Nanobody Contacts with a Helix and Strand of a Stress-Response A/B Barrel Domain-Containing Protein

The site studied here asks a binder to do two kinds of chemistry at once. Part of it is a helix and the loop beyond it, where greasy side chains lie among small polar ones and an acid. The rest is a lysine-bearing helix and a neighbouring strand, whose backbone can pair with a binder loop. A good partner must therefore bury hydrophobic surface, answer positive charge and keep a loop close to a strand. The target is a stress-response A/B barrel domain-containing protein from Pseudomonadota, and the binder is a nanobody. All structures and binding effects described here are computed from structural models; none has been measured.

Target sequence: MIFHLVAFKLNSSLQWCDKEVIEAEAATREHPKHISEIRGWLCARNISPREQAMDFVVMGLFENQEDLSAYLIHPNHQQGVQKWKKIANWKVVDIELGSDTTRFFGLLNALVGVSGKLVQS
Starting nanobody sequence: QVQLQESGGGLVQAGGSLRLSCAASGRSVSGDNMGWFRQAPGKEREFVAAINPDGRIANYADSVKGRFTISRDNAKNTVYLQMNSLKPEDTAVYYCAALNDESGNEYSDYWGQGTQVTVSS

Here is the predicted structure of the unmutated complex.
Amino acid sequence: MIFHLVAFKLNSSLQWCDKEVIEAEAATREHPKHISEIRGWLCARNISPREQAMDFVVMGLFENQEDLSAYLIHPNHQQGVQKWKKIANWKVVDIELGSDTTRFFGLLNALVGVSGKLVQS
Amino acid sequence: QVQLQESGGGLVQAGGSLRLSCAASGRSVSGDNMGWFRQAPGKEREFVAAINPDGRIANYADSVKGRFTISRDNAKNTVYLQMNSLKPEDTAVYYCAALNDESGNEYSDYWGQGTQVTVSS
């Protein structure tokens, strides 16, 4: 199981109310509806007002490296990437969780208040 | 630094076929996700196809599924796009790209100069 985390920083001239930003965020939130390799998905805007804080975070779960690779080159994902490239920079962290994801689901339950299942599609 | 050169474009009648090639130089691209994008006049560049480093996973835009095939030959440092059953809507400049998915901004990908494909009705 791979945990994929992406943190975005909007270009300094852009705000959350801007059309391009709304469209990029919406495309990212819709990826699970189109990409069957996504096993879990959470997107959130950062609330920190600090200058160095990132603006948006994406968290995804993938069965293995092959599923992560298929997601990365998926047309729906690539359309989202091209939107984000115009308005932001981002950094990626990929963590291997191994076969035991109990601690990860426990953390997600505490954060989002669900029964330990992620949205599946 | 990698340099990408597309070839194989041209004029073809609807229903015809073309094979595009993308030769990479400067370094090996065998570790990269590779993709094809296209841009029609007055439109934004759109995703066409992508392939993972070992060539086992490929994804396509819905508009080209079943008609186009992406492949790679890592020994030749080359990526291909076989385009069958071409339609006038496929008319565009086709770009090869070496995709960086570990950190993002407009400067992290490498792009070729493009090859014109024109499909007459």

Residues are numbered sequentially along each chain. In the starting model, CDR1 and CDR2 of the binder cover target residues Glu66 to Pro75, while CDR3 runs along the strand from Ala88 to Val92 and reaches Lys85. This nanobody is the first running best.

The first design carries N59W in CDR2. There is reason to expect that N59W makes binding to the target much weaker. Asn59 hydrogen-bonds to the backbone of target Ala70 and packs against Ile73, His74 and Pro75. With Trp59 the model gives no reliable placement, perhaps because the larger side chain cannot fit where asparagine did. The starting nanobody remains the running best.

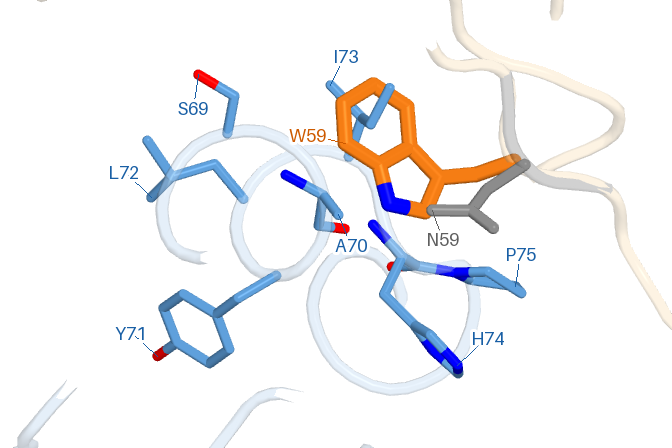
N59W, with the old side chain in gray, the new one in orange and target residues Ser69 to Pro75 in blue, laid onto the earlier design's pose. These views use one predicted model apiece and draw its polar contacts as dashes; a bond that most other predictions lack is treated as absent in the text.

The second design combines N33Y in CDR1 with D109S in CDR3. Judged against the running best, the pair is predicted to confer diminished binding to the target. Asn33 packs on target Ile73, and Asp109 forms a salt bridge with Lys85. Serine has no charge to offer that lysine, a likely part of the loss, but the modelled complex is too uncertain to divide the blame. Neither swap is kept.

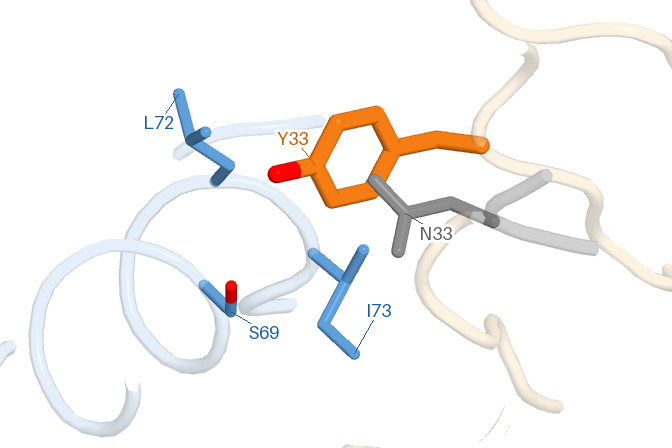
N33Y beside target residues Ser69, Leu72 and Ile73.

The third design joins I57V in CDR2 to D109N in CDR3. Introduced into the binder, the two swaps give a predicted affinity that is badly compromised. Ile57 packs on target Glu66, Ala70 and Ile73, and valine is a slightly smaller greasy residue. Asn109 removes the charge that faces Lys85, which may matter more, though the pair cannot show it. The starting nanobody stays in place.

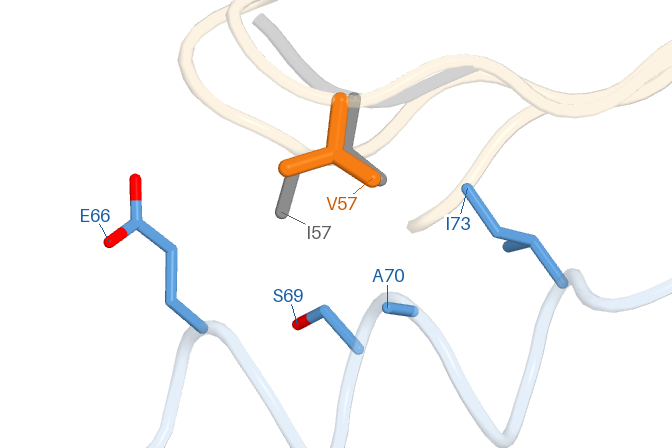
I57V beside target residues Glu66, Ser69, Ala70 and Ile73.

The fourth design makes one swap in CDR3, G104L. There is reason to expect that G104L makes binding to the target weaker. Gly104 pairs backbone to backbone with target Trp90. Leucine still has a backbone, but its added bulk may hinder that close approach, and no dependable interface is predicted. The running best is unchanged.

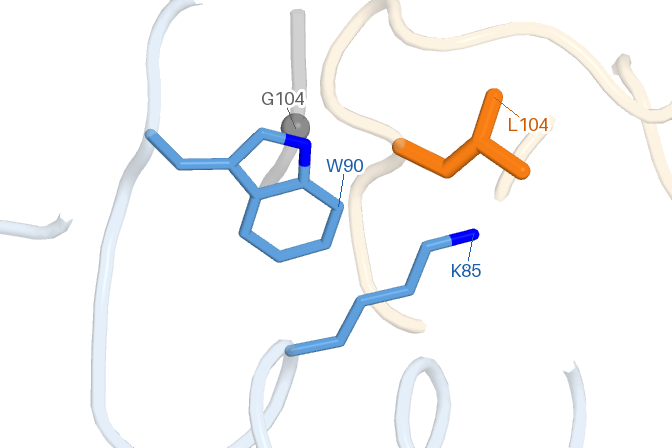
G104L near target residues Lys85 and Trp90, laid onto the earlier design's pose.

The fifth design brings together N59R in CDR2 with S103I and G104I in CDR3. Judged against the running best, the trio is predicted to confer diminished binding to the target. Asn59 and Gly104 have the contacts already described, while Ser103 only grazes target Trp90 and Lys91. All three replacements are larger, so crowding is a plausible cause, but their shares cannot be separated. None is carried forward.

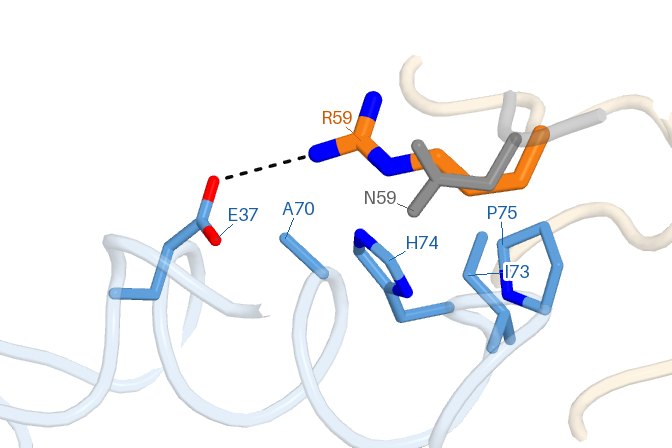
N59R beside target residues Glu37, Ala70, Ile73, His74 and Pro75.

The sixth design carries D101S in CDR3. Introduced into the binder, D101S gives a predicted affinity that is conserved. Asp101 makes only light contact with target Leu72 and Val92; in the new model the backbone of Ser101 hydrogen-bonds to Trp90. The contacts do not explain why this addition brings no gain. The starting nanobody remains the running best, with Asp101.

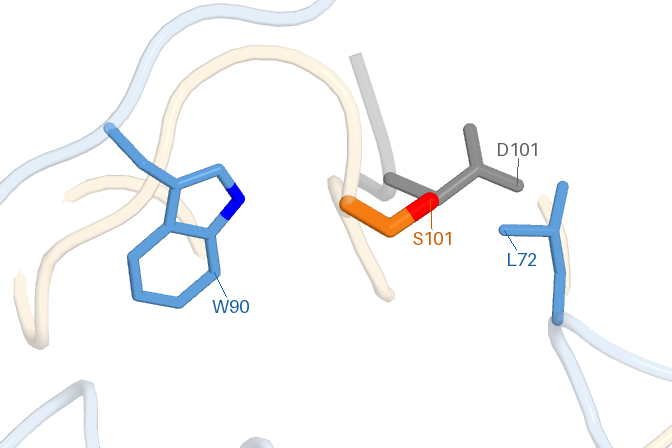
D101S beside target residues Leu72 and Trp90.

The seventh design tests G104I by itself. There is reason to expect that G104I makes binding to the target weaker. The swap again puts a bulky side chain where glycine pairs with the backbone of target Trp90, and again the model finds no trustworthy arrangement. Crowding remains the simplest inference. Gly104 is retained.

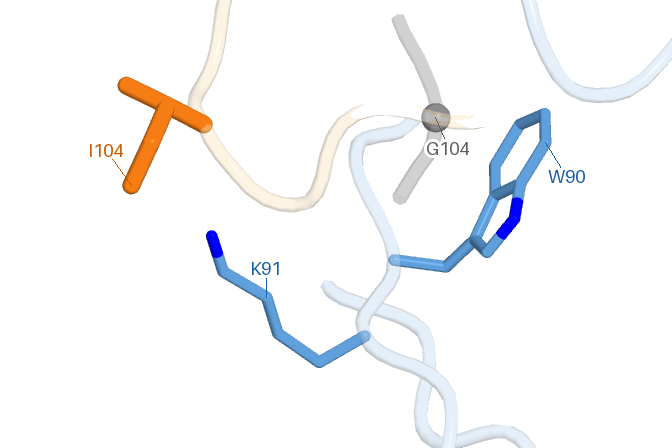
G104I near target residues Trp90 and Lys91, laid onto the earlier design's pose.

The eighth design pairs N33I in CDR1 with E102V in CDR3. Judged against the running best, the pair is predicted to confer sharply diminished binding to the target. Asn33 packs on target Ile73, and Glu102 pairs backbone to backbone with Val92. Isoleucine might seem suited to a greasy neighbour, yet no well-defined interface emerges, and the contacts do not show which swap does the harm. Both are dropped.

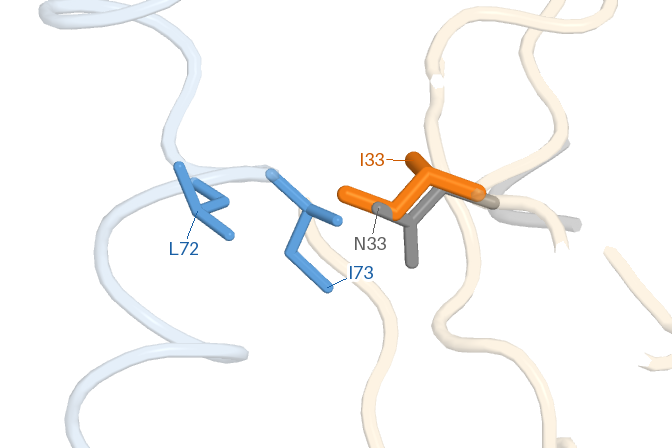
N33I beside target residues Leu72 and Ile73.

The ninth design carries G104M in CDR3. Introduced into the binder, G104M gives a predicted affinity that is compromised. Methionine is long and flexible, but it is still far larger than glycine, and the modelled contact with target Trp90 can no longer be relied on. Size is again the likely difficulty. The starting nanobody stays the running best.

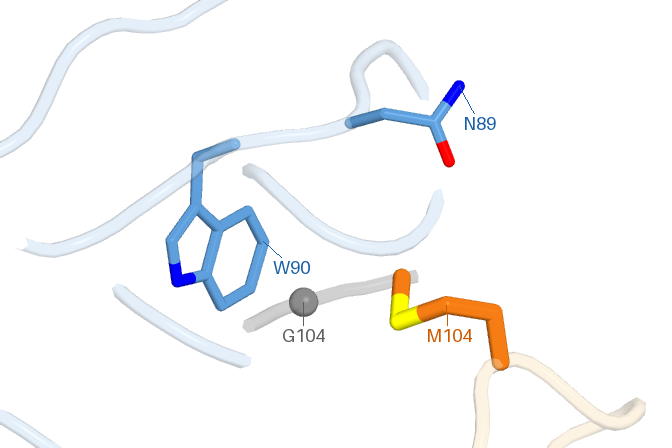
G104M near target residues Asn89 and Trp90, laid onto the earlier design's pose.

The tenth design carries S103R in CDR3. There is reason to expect that S103R makes binding to the target weaker. Ser103 lies lightly against target Trp90 and Lys91. Arginine brings a positive charge close to that lysine, so repulsion may contribute, although the new complex is not modelled securely enough to confirm it. Ser103 is kept.

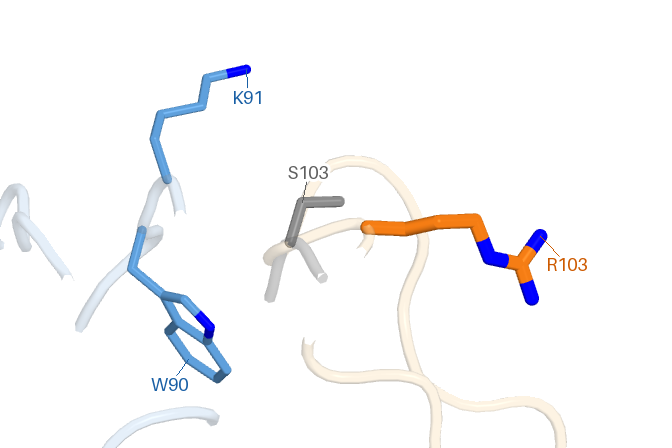
S103R beside target residues Trp90 and Lys91.

The eleventh design changes three residues, with I57F and N59S in CDR2 and D109S in CDR3. Judged against the running best, the trio is predicted to confer sharply diminished binding to the target. Ser59 is shorter than asparagine, Phe57 is bulkier than isoleucine, and Ser109 lacks the charge that meets target Lys85. Any of these may contribute, and the design isolates none. The running best is untouched.

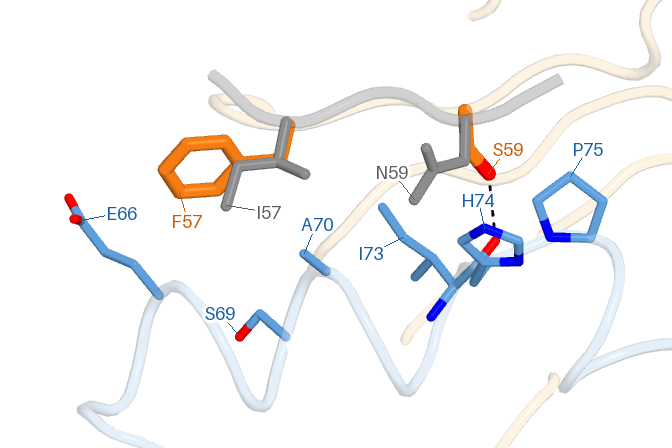
N59S and I57F beside target residues Glu66, Ser69, Ala70, Ile73, His74 and Pro75.

The twelfth design carries D109Q alone in CDR3. Introduced into the binder, D109Q gives a predicted affinity that is compromised. Asp109 both packs against target Lys85 and forms a salt bridge with it. Glutamine is polar but neutral, so the loss of charge attraction is a reasonable explanation. Asp109 stays.

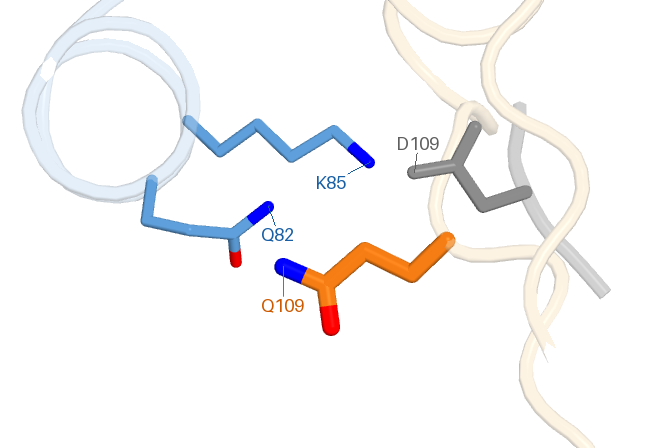
D109Q beside target residues Gln82 and Lys85.

The thirteenth design carries N105G in CDR3. There is reason to expect that N105G makes binding to the target stronger. Asn105 hydrogen-bonds to target Asn89; Gly105 instead pairs backbone to backbone with Ala88, and binder Asn100 gains a backbone hydrogen bond to Lys85. The pairing of Gly104 with Trp90 is lost from this model. Glycine's small size may let the loop settle differently against the strand. N105G is carried forward in the new running best.

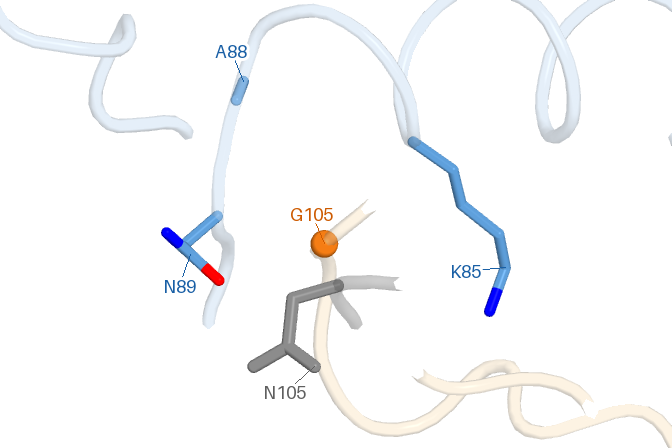
N105G beside target residues Lys85, Ala88 and Asn89.

The fourteenth design adds N33Y in CDR1 with E106K and Y107D in CDR3. Judged against the running best, the trio is predicted to confer improved binding to the target. Tyr33 packs on target Ser69, Leu72 and Ile73 and hydrogen-bonds to Ser69, where Asn33 packed on Ile73 alone. Residue 106 keeps its backbone pairing with Lys85, and residue 107 has no steady contact before or after. Gly104 regains its pairing with Trp90, while the salt bridge from binder Arg56 to Glu66 disappears. Tyrosine's aromatic ring and hydroxyl suit this mixed patch, but the gain belongs to the trio. All three swaps join N105G in the running best.

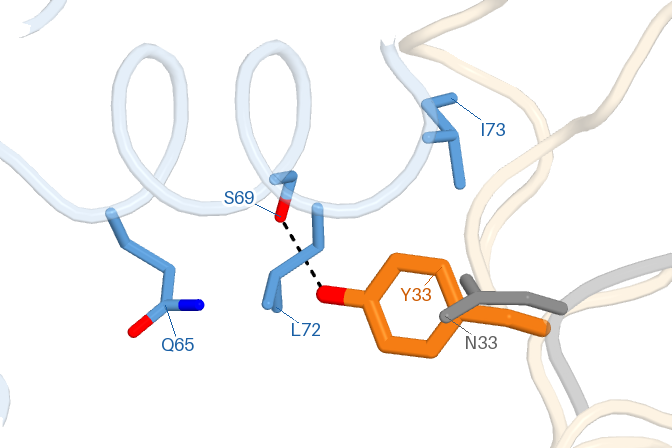
N33Y beside target residues Gln65, Ser69, Leu72 and Ile73.

The fifteenth design combines Y33F in CDR1 with G104V and D109E in CDR3. Introduced into the binder, the three swaps give a predicted affinity that is compromised. Phe33 keeps the packing of Tyr33 but, lacking the hydroxyl, loses the hydrogen bond to target Ser69. Val104 merely brushes Trp90, without the backbone pairing, while Glu109 preserves the salt bridge with Lys85. The lost hydrogen bonds may account for the decline, though not swap by swap. The running best keeps Tyr33, Gly104 and Asp109.

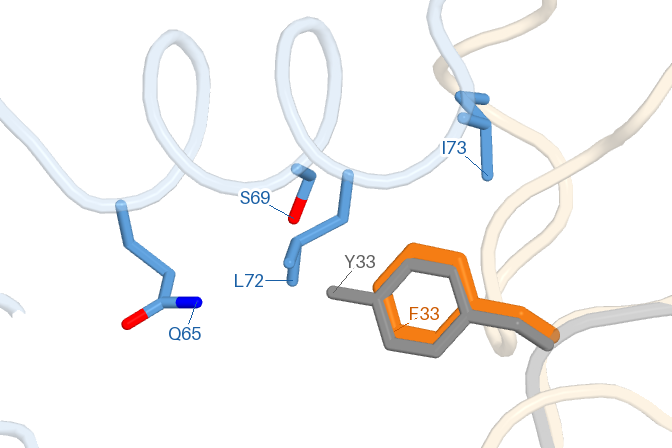
Y33F beside target residues Gln65, Ser69, Leu72 and Ile73.

The sixteenth design carries A58G in CDR2. There is reason to expect that A58G makes binding to the target neither stronger nor weaker. Alanine and glycine alike make only slight contact with target Ile73, so little is at stake in this small trim. Ile57 no longer packs on Ser69, without a visible cost. Ala58 is retained.

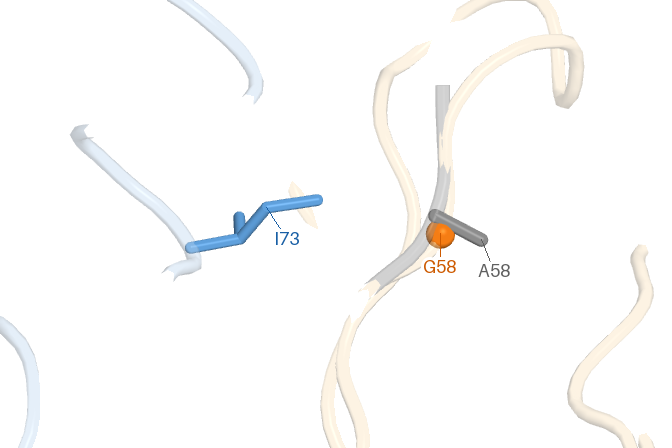
A58G beside target residue Ile73.

The seventeenth design joins Y33Q in CDR1 to D101I in CDR3. Judged against the running best, the pair is predicted to confer sharply diminished binding to the target. Gln33 still packs on target Ile73 and hydrogen-bonds to Gln78, but gives up Ser69 and Leu72. Ile101 packs on Leu72 and makes a backbone hydrogen bond to Trp90. Losing the aromatic ring at position 33 may hurt, yet the contacts do not explain so large a fall. Neither swap is kept.

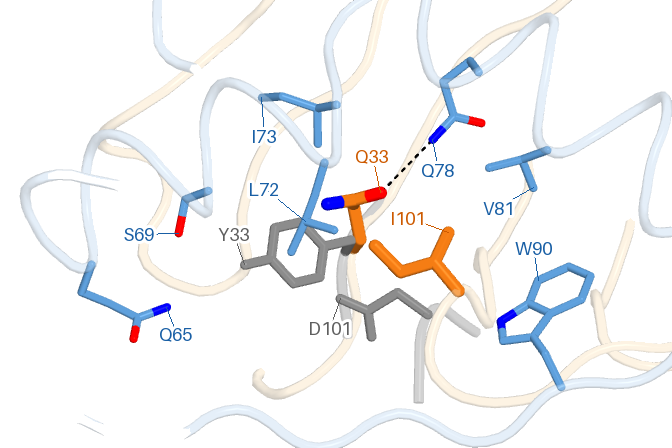
Y33Q and D101I beside target residues Gln65, Ser69, Leu72, Ile73, Gln78, Val81 and Trp90.

The eighteenth design combines I57V in CDR2 with S103W in CDR3. Introduced into the binder, the two swaps give a predicted affinity that is greatly improved. Val57 packs on target Glu66, Ser69 and Ala70, just as Ile57 did. Ser103 only grazed Trp90 and Lys91, whereas Trp103 packs on Lys91. Binder Glu44 also gains a salt bridge with Lys86, and Asp109 keeps its own with Lys85 despite less packing. The broad aromatic surface of tryptophan is a plausible source of the gain, but the pair is untested apart. Both swaps enter the running best.

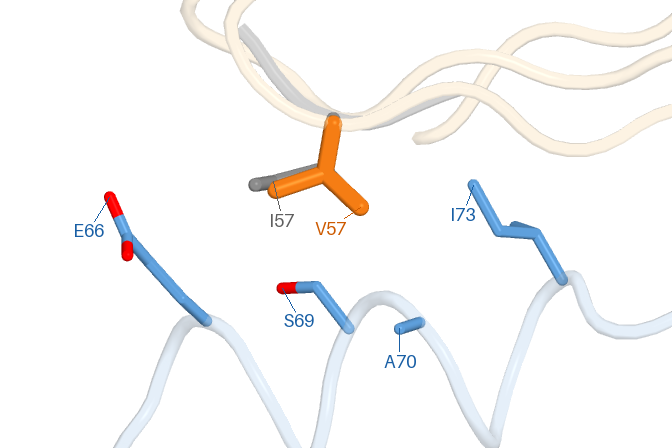
I57V beside target residues Glu66, Ser69, Ala70 and Ile73.

This last design is the best overall, predicted to bind far more strongly than the starting nanobody. It carries N33Y, I57V, S103W, N105G, E106K and Y107D.

Final nanobody sequence: QVQLQESGGGLVQAGGSLRLSCAASGRSVSGDYMGWFRQAPGKEREFVAAINPDGRVANYADSVKGRFTISRDNAKNTVYLQMNSLKPEDTAVYYCAALNDEWGGKDSDYWGQGTQVTVSS

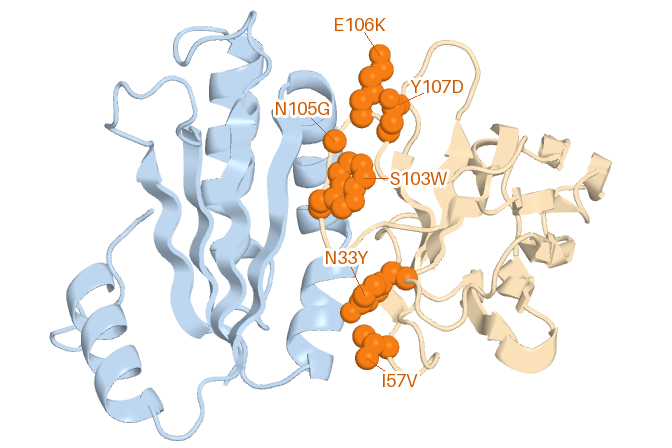
The whole final complex, with the target in pale blue, the binder in pale orange and the side chains that differ from the start as orange spheres.

Taken together, the predictions favor a binder that meets the helix with compact, well-matched side chains and the strand with a close-lying CDR3. At position 33, tyrosine serves the patch of Ser69, Leu72 and Ile73 in the best designs, though it also appears in a losing pair, so its value may depend on its companions. Position 57 accepts a small branched greasy residue, and valine appears in both a losing and a winning pair. Position 59 is best left as asparagine, which reaches the backbone of Ala70; tryptophan alone is predicted to be costly, and arginine and serine fare poorly in company.

In CDR3, glycine is favored at 104, since leucine, isoleucine and methionine each weaken predicted binding on their own. Glycine at 105 helps by itself. At 103, a broad aromatic residue looks promising over Lys91, while arginine is disfavored. Position 109 wants aspartate facing Lys85: neutral glutamine alone is predicted to weaken binding, and glutamate, tried only in company, keeps the salt bridge without showing an advantage. Positions 58 and 101 tolerate the small swaps A58G and D101S. What to avoid, then, is bulk at 104, lost negative charge at 109 and added positive charge at 103.